The binder covered a mixed surface on a putative head-tail adaptor from Staphylococcus: strands bearing hydrophobic side chains and an arginine, helical segments with acidic and nonpolar residues, and a largely polar loop.

Target sequence: MFLEEFPHTITVERKAVTVDHTAYPPKEVTKISSEMMKAFMDTPTTSQLADFKAIGVELSSMLFVPYGADIRRTDIIIYDDVKYKLNGDLEDQGRQHEIYRVPLIRA

The binder was a nanobody (VHH) with this starting sequence: QLQLVESGGGLVQAGGSMRLSCAASGSIGYYDMGWHRQAPGKQRELVAAILLSHTLYDDSVKGRFTISRDNTKNTVYLQMNSLKVEDTAVYYCARRDYRRYKYKDYWGQGTQVTVSS

Predicted structure:
């Protein structure tokens, strides 16, 4: 069983642009891939939302993942059929290499 | 166990300046850090914070107080300028650790700031 610290399953959807060299002239082709991983999708309280709004950070959820999780700034996070985009950088809490934190906003 | 130790408080005249320091016994990088204060007979209130690497200030101190941190020294600072009598309080440093479904707050024991007219 996966760690109790990450009880949710998210899908990470990634867009990649490649060049189709069989076309003349060569043309760009978009490929979308997805990968599931364990995570914690934390719903902020009303008070937390007010604090984040005061610093200019809008969020629908705070995402926690294990350190080293392969999540990039342009990835789309899907949880419970809702799409989110990252609204900040992945933060390594205390630089302890244990957990990343990142704010998400509905896409 | 994480310890937070505030220093730099004391007596200051209104209009003066003071810098508080909060020395942590462990790392402070990418933690949410804050300064709170409690005046006699009042509830503890947030003064300034570093949240998601952004700064947040109570309206009563905006433009007068600046929170900052030095991660190499594991120290958080509160620069207080244009001090007013109503800034008189015990000032507490805090660190919030986020873990899983919950978080844990660590508090210092506080430093007294007294602003005289």
């Amino acid at each position: 069983m996966f760690l109790e610290e990450f009880p949710h399953t998210i899908t990470v959807e990634r867009k990649a642009v490649t060049v189709d060299h069989t076309a003349y002239p060569p043309k760009e082709v978009t490929k979308i891939s997805s990968e599931m991983m364990k995570a914690f999708m934390d719903t902020p309280t009303t008070s937390q939302l007010a604090d984040f709004k005061a610093i200019g950070v809008e969020l629908s959820s705070m995402l926690f993942v294990p350190y080293g999780a392969d999540i990039r700034r342009t990835d789309i996070i899907i949880y419970d059929d809702v799409k989110y985009k990252l609204n900040g950088d992945l933060e390594d809490q205390g630089r302890q290499h244990e957990i990343y934190r990142v704010p998400l906003i509905r896409a | 166990q994480l310890q937070l130790v505030e220093s730099g408080g004391g007596l200051v005249q209104a209009g003066g300046s003071m810098r508080l320091s909060c020395a942590a016994s462990g790392s402070i990088g990418y933690y949410d850090m804050g300064w709170h204060r409690q005046a006699p007979g009042k509830q503890r209130e947030l003064v300034a914070a570093i949240l998601l690497s952004h700064t947040l200030y109570d309206d009563s101190v905006k433009g007068r107080f600046t929170i900052s941190r030095d991660n190499t020294k594991n120290t958080v600072y509160l620069q207080m300028n244009s001090l007013k009598v109503e800034d008189t309080a015990v000032y507490y440093c805090a660190r919030r650790d986020y873990r899983r479904y919950k978080y844990k707050d660590y508090w210092g024991q506080g430093t007294q700031v007294t602003v005289s007219s």

Every structure and binding outcome described here came from computational prediction, not from measurement. Numbering runs sequentially along each chain and follows no antibody scheme.

At the start, the binder's CDR1 lay along the target loop from E91 to R95, CDR2 covered the patch around target F52 and I55, and CDR3 reached target F64, F40 and E5. Each mutant was compared with the template, meaning the best design up to that point.

The first mutant combined D32E and R100G, and predicted affinity decreased sharply. Binder D32 had formed a salt bridge with target R101, while R100 had rested against target E5. The mutant could not be placed reliably on the target. Glutamate kept the charge, but its extra methylene may have spoiled the geometry of the bridge.

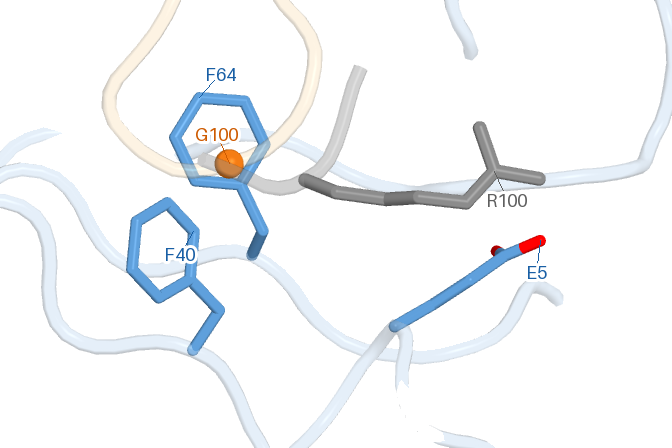
R100G laid onto the template's pose, with the old side chain gray, the new residue orange and target E5, F40 and F64 blue. Throughout, dashed lines are the polar contacts of just the one model drawn; some don't hold up in repeat predictions, and the text doesn't count them.

Y31T with Y103S was predicted to be harmful. Binder Y31 had lain against target Q93 and G94, whereas Y103 had only grazed target Q48. No dependable pose emerged, but losing the aromatic cover over the loop seemed the likelier cost.

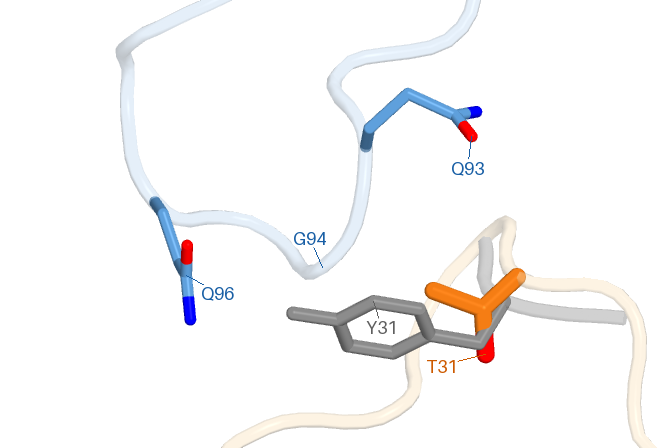
Y31T beside target Q93, G94 and Q96.

For L52G plus H54V, predicted affinity was far lower. Binder L52 had nestled among target F52, M62, R101 and P103, and H54 had leaned on target I55. Glycine, having no side chain, presumably left the hydrophobic patch uncovered, although the mutant's placement was uncertain.

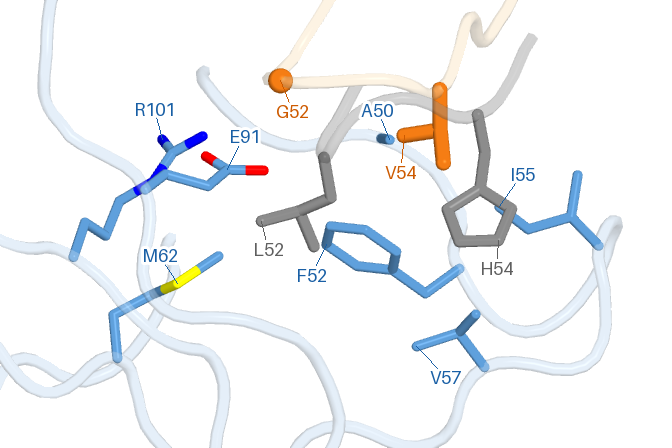
L52G and H54V near target F52, I55, M62 and R101.

Together, D32G, H54Y and R100W had a strongly negative predicted effect. They removed the charge paired with target R101 and put bulkier rings where the binder had met target I55 and E5. Without a credible complex, lost charge pairing could not be distinguished from crowding.

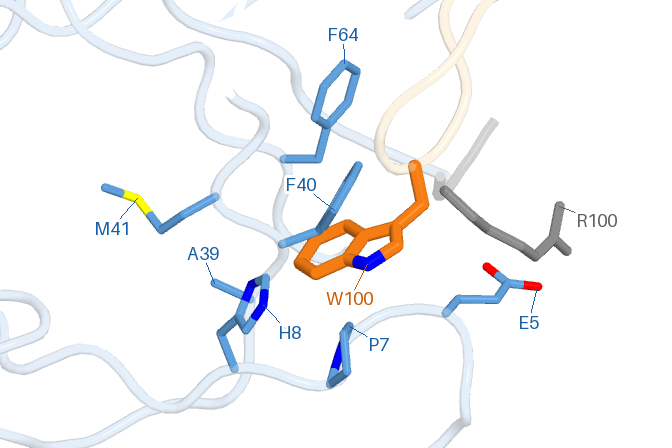
R100W laid onto the template's pose, near target E5, P7, F40 and F64.

Y31S, Y98W and R100H lowered predicted affinity. Binder Y98 had contacted target F64 and R101 and made a backbone hydrogen bond to Q93. Tryptophan may have fitted poorly there, and serine could hardly replace the ring of Y31, but the modelled arrangement was too uncertain to confirm either idea.

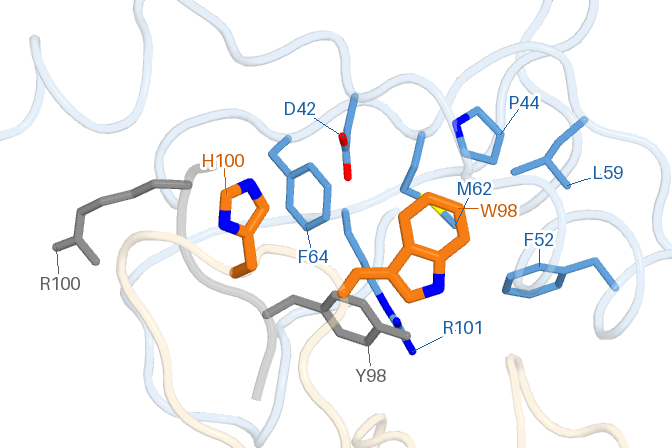
Y98W and R100H near target D42, F52, F64 and R101.

The combination of D32E, R100G and Y101G was predicted to be very damaging. It repeated the first mutant and also removed the binder ring that had covered target P7 and F40. No reliable pose resulted, and the cost of Y101G could not be separated from that of the other two.

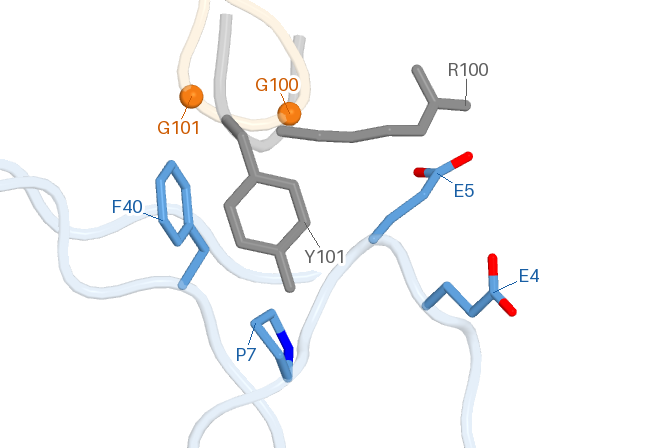
Y101G and R100G laid onto the template's pose, near target E4, E5, P7 and F40.

With D97H and R100G, predicted affinity increased, and this mutant became the template. Binder D97 had scarcely reached target Q93, whereas histidine packed against it and hydrogen-bonded to target E98. G100 made only glancing contacts, but its neighbour Y101 gained a backbone hydrogen bond with target E5, perhaps because glycine let the loop settle. In CDR1, Y30 replaced S27 and G29 in bonding to target G94. Since R100G was accommodated here, D32E became the likelier cause of the first mutant's decline.

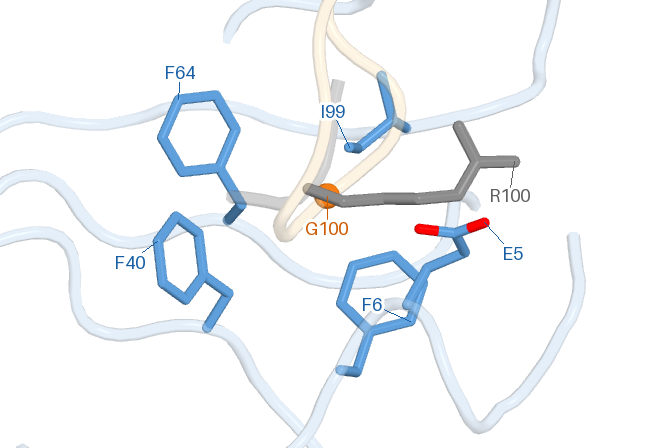
R100G among target E5, F6, F40, F64 and I99.

L56I alone had a negative predicted effect. Both isomers contacted target D51 and I55, while target V57 exchanged its contact with binder L52 for one with H54. Isoleucine branches closer to the backbone and may have nudged CDR2 into a poorer fit.

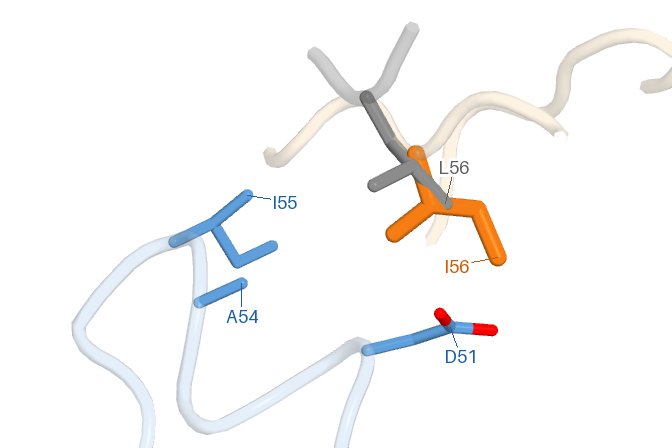
L56I beside target D51, A54 and I55.

Pairing Y30D with R99K decreased predicted affinity greatly and left the pose unresolved. Binder Y30 had packed against and hydrogen-bonded to target G94 and R95, while R99 had only brushed target E5 and I99. Replacing the ring with a negative charge near target E91 and D92 was probably the greater disturbance.

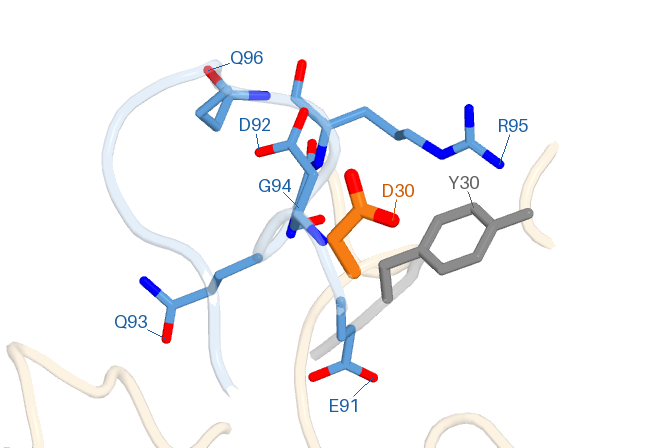
Y30D laid onto the template's pose, along the target loop from E91 to Q96.

A mutant carrying L52G, H97D and K104Y had much lower predicted affinity. It gave up the leucine against target F52, V57, M62 and R101, along with the histidine bonded to target E98, and had no convincing placement. Binder K104 had made no steady contact, so the other two substitutions were the more plausible causes.

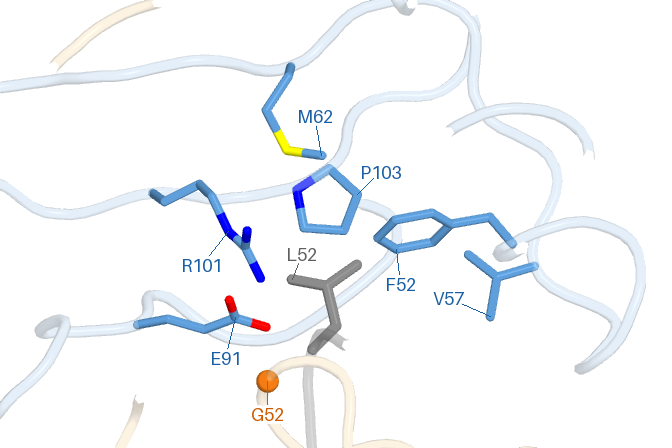
L52G facing target F52, V57, M62 and R101.

L51M, L52E and Y98W were together predicted to be severely harmful. Binder L51 had only skimmed target D51 and I55, but L52 and Y98 had sat against target F52 and F64, respectively. Burying a carboxylate among hydrophobic groups is costly, which offered one explanation, though no trustworthy pose was available to check it.

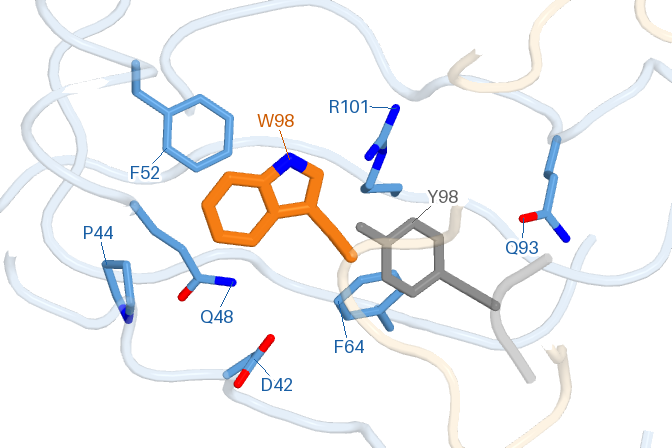
Y98W laid onto the template's pose, near target F52, F64, Q93 and R101.

When L52G, H97D and Y101G were combined, predicted affinity fell steeply. All three positions kept only faint contacts, and the backbone bond to target E5 disappeared. The binder shifted, bringing Y98 onto target F40 and I99 and letting Y103 hydrogen-bond to target D42, but these additions apparently did not repay the losses.

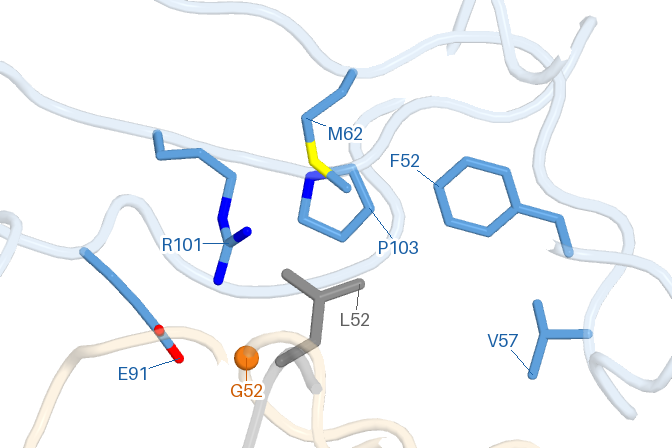
L52G with target F52, V57, M62, E91 and R101.

S53G was predicted to be advantageous and was carried forward. In the template, this CDR2 serine had only grazed target E91, and glycine made no lasting contact. Elsewhere, binder Y98 gained packing against target Q93. The local contacts did not explain the improvement, although glycine may have relaxed the turn beside L52.

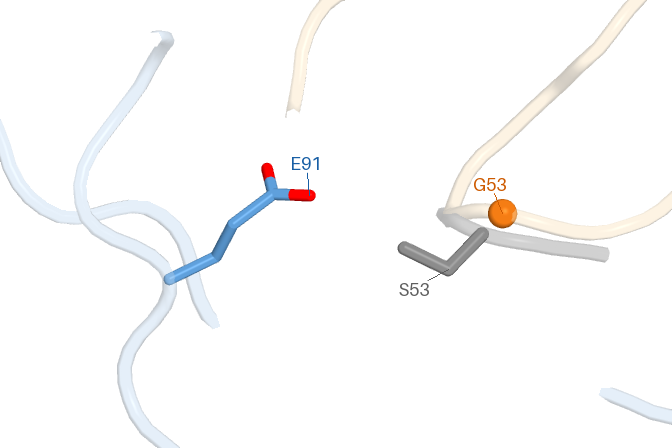
S53G near target E91.

Under L56K, predicted affinity decreased. Lysine retained the contacts with target D51 and I55 and even added a salt bridge to D51, but binder L51 lost its packing against target F52. The ion pair may have been worth less than the hydrophobic fit that leucine supported.

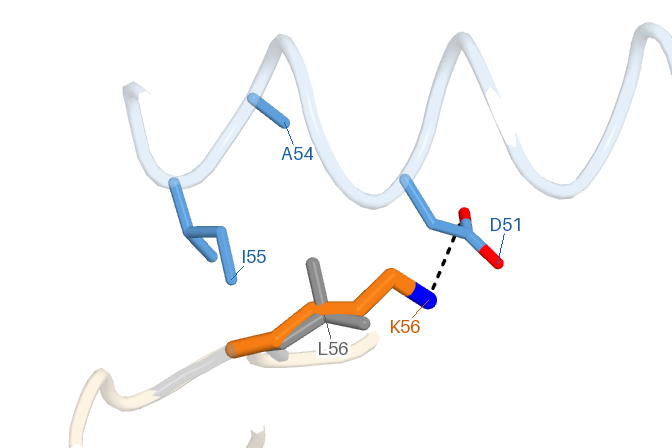
L56K next to target D51, A54 and I55.

The predicted effect of D32E, Y98F and G100M was strongly negative. The binder's acid facing target R101 grew longer, the ring against target F64 and Q93 lost its hydroxyl, and a long side chain replaced the glycine near target F40. No pose was well supported, but lengthening D32 was again a suspect.

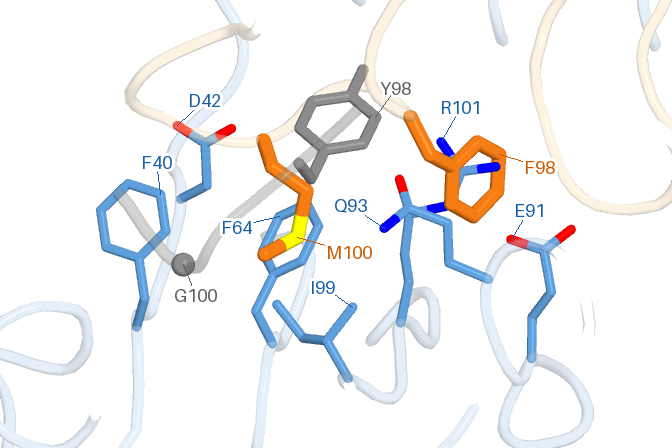
Y98F and G100M laid onto the template's pose, near target F40, F64, Q93 and I99.

D32Q with Y98H was predicted to be highly damaging. Neutral glutamine could not form the salt bridge with target R101, and histidine offered target F64 a smaller, more polar ring. Either could have been responsible, and the binder's position remained undefined.

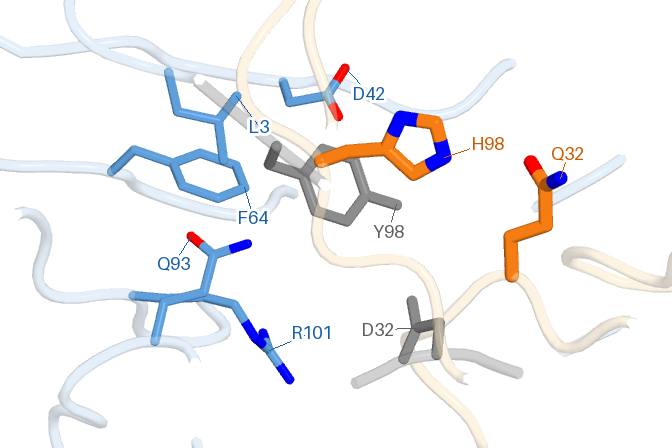
Y98H and D32Q near target F64, Q93 and R101.

H97D, R99Y and Y101F gave higher predicted affinity, and all three entered the template. Binder F101 preserved the packing against target E5, P7 and F40 and the backbone bond to E5, suggesting that the hydroxyl was dispensable. Y99 lightly touched target E5, E98 and I99. D97 gave up the bond to target E98, and both it and Y98 ceased to pack against target Q93. However, binder K102 gained a salt bridge with target E5, which may have outweighed those losses. No single substitution could be credited.

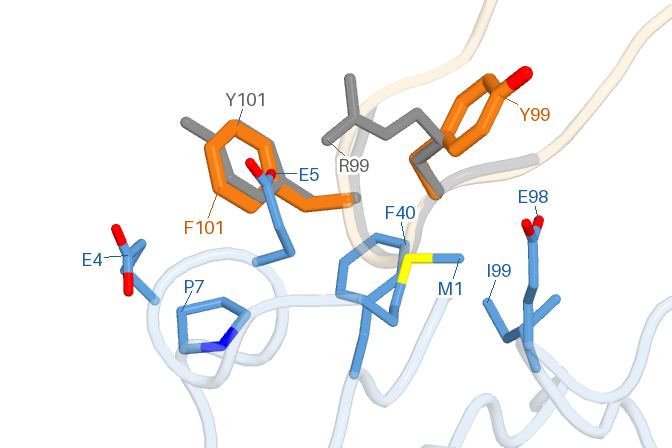
Y101F and R99Y near target E5, P7, F40, E98 and I99.

With H54L, Y99S and F101G, predicted affinity was much lower. The binder shifted, and L54 met target V57 where histidine had met I55, while position 99 remained marginal. G101 lost the packing against target P7 and F40 and the backbone bond to E5, and binder K102 lost its salt bridge. The ring had probably helped to anchor this stretch of CDR3, and new contacts by binder Y30 and L52 did not compensate.

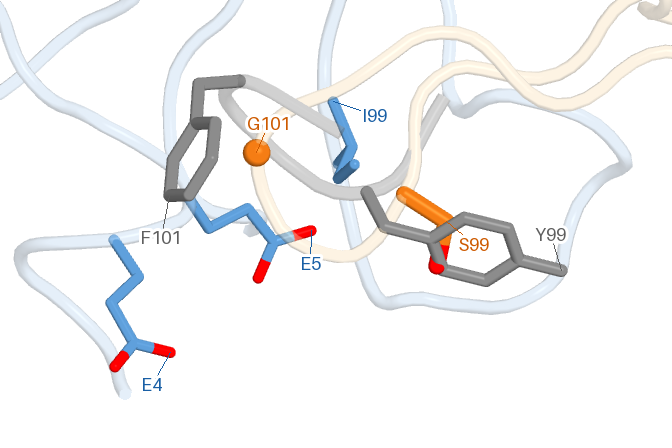
F101G and Y99S near target E4, E5 and I99, with the template laid onto the mutant's pose.

The best design overall carried S53G, R99Y, R100G and Y101F, with position 97 back at aspartate. Its predicted affinity was far higher than that of the start.

Final sequence: QLQLVESGGGLVQAGGSMRLSCAASGSIGYYDMGWHRQAPGKQRELVAAILLGHTLYDDSVKGRFTISRDNTKNTVYLQMNSLKVEDTAVYYCARRDYYGFKYKDYWGQGTQVTVSS

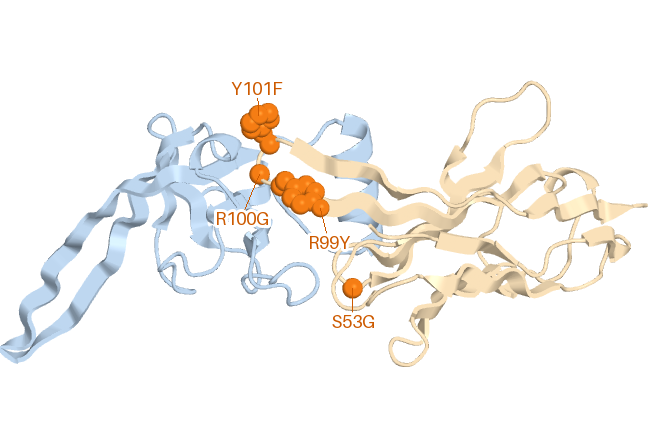
The final complex, with the target pale blue, the binder pale orange and the side chains that differ from the start as orange spheres.

Against this target, the predictions favored a short acidic side chain at binder position 32 to pair with target R101, and leucines at 51, 52 and 56, assisted by H54, over the patch around target F52 and I55. They also favored aromatic rings: Y30 and Y31 along the target loop from Q93 to R95, Y98 against target F64, and phenylalanine or tyrosine at 101 against target P7 and F40. Glycine suited positions 53 and 100, and target E5 was best engaged by both the backbone of binder residue 101 and the charge of K102.

The predictions disfavored isoleucine or lysine at 56, even though lysine added a salt bridge. They also disfavored mutants that lengthened or neutralized D32, put glycine or a charge at 52, replaced Y98, or stripped the rings from 30, 31 or 101. Only the preferences at 53 and 56 rested on single substitutions, while the others were inferred from combined changes and modelled contacts.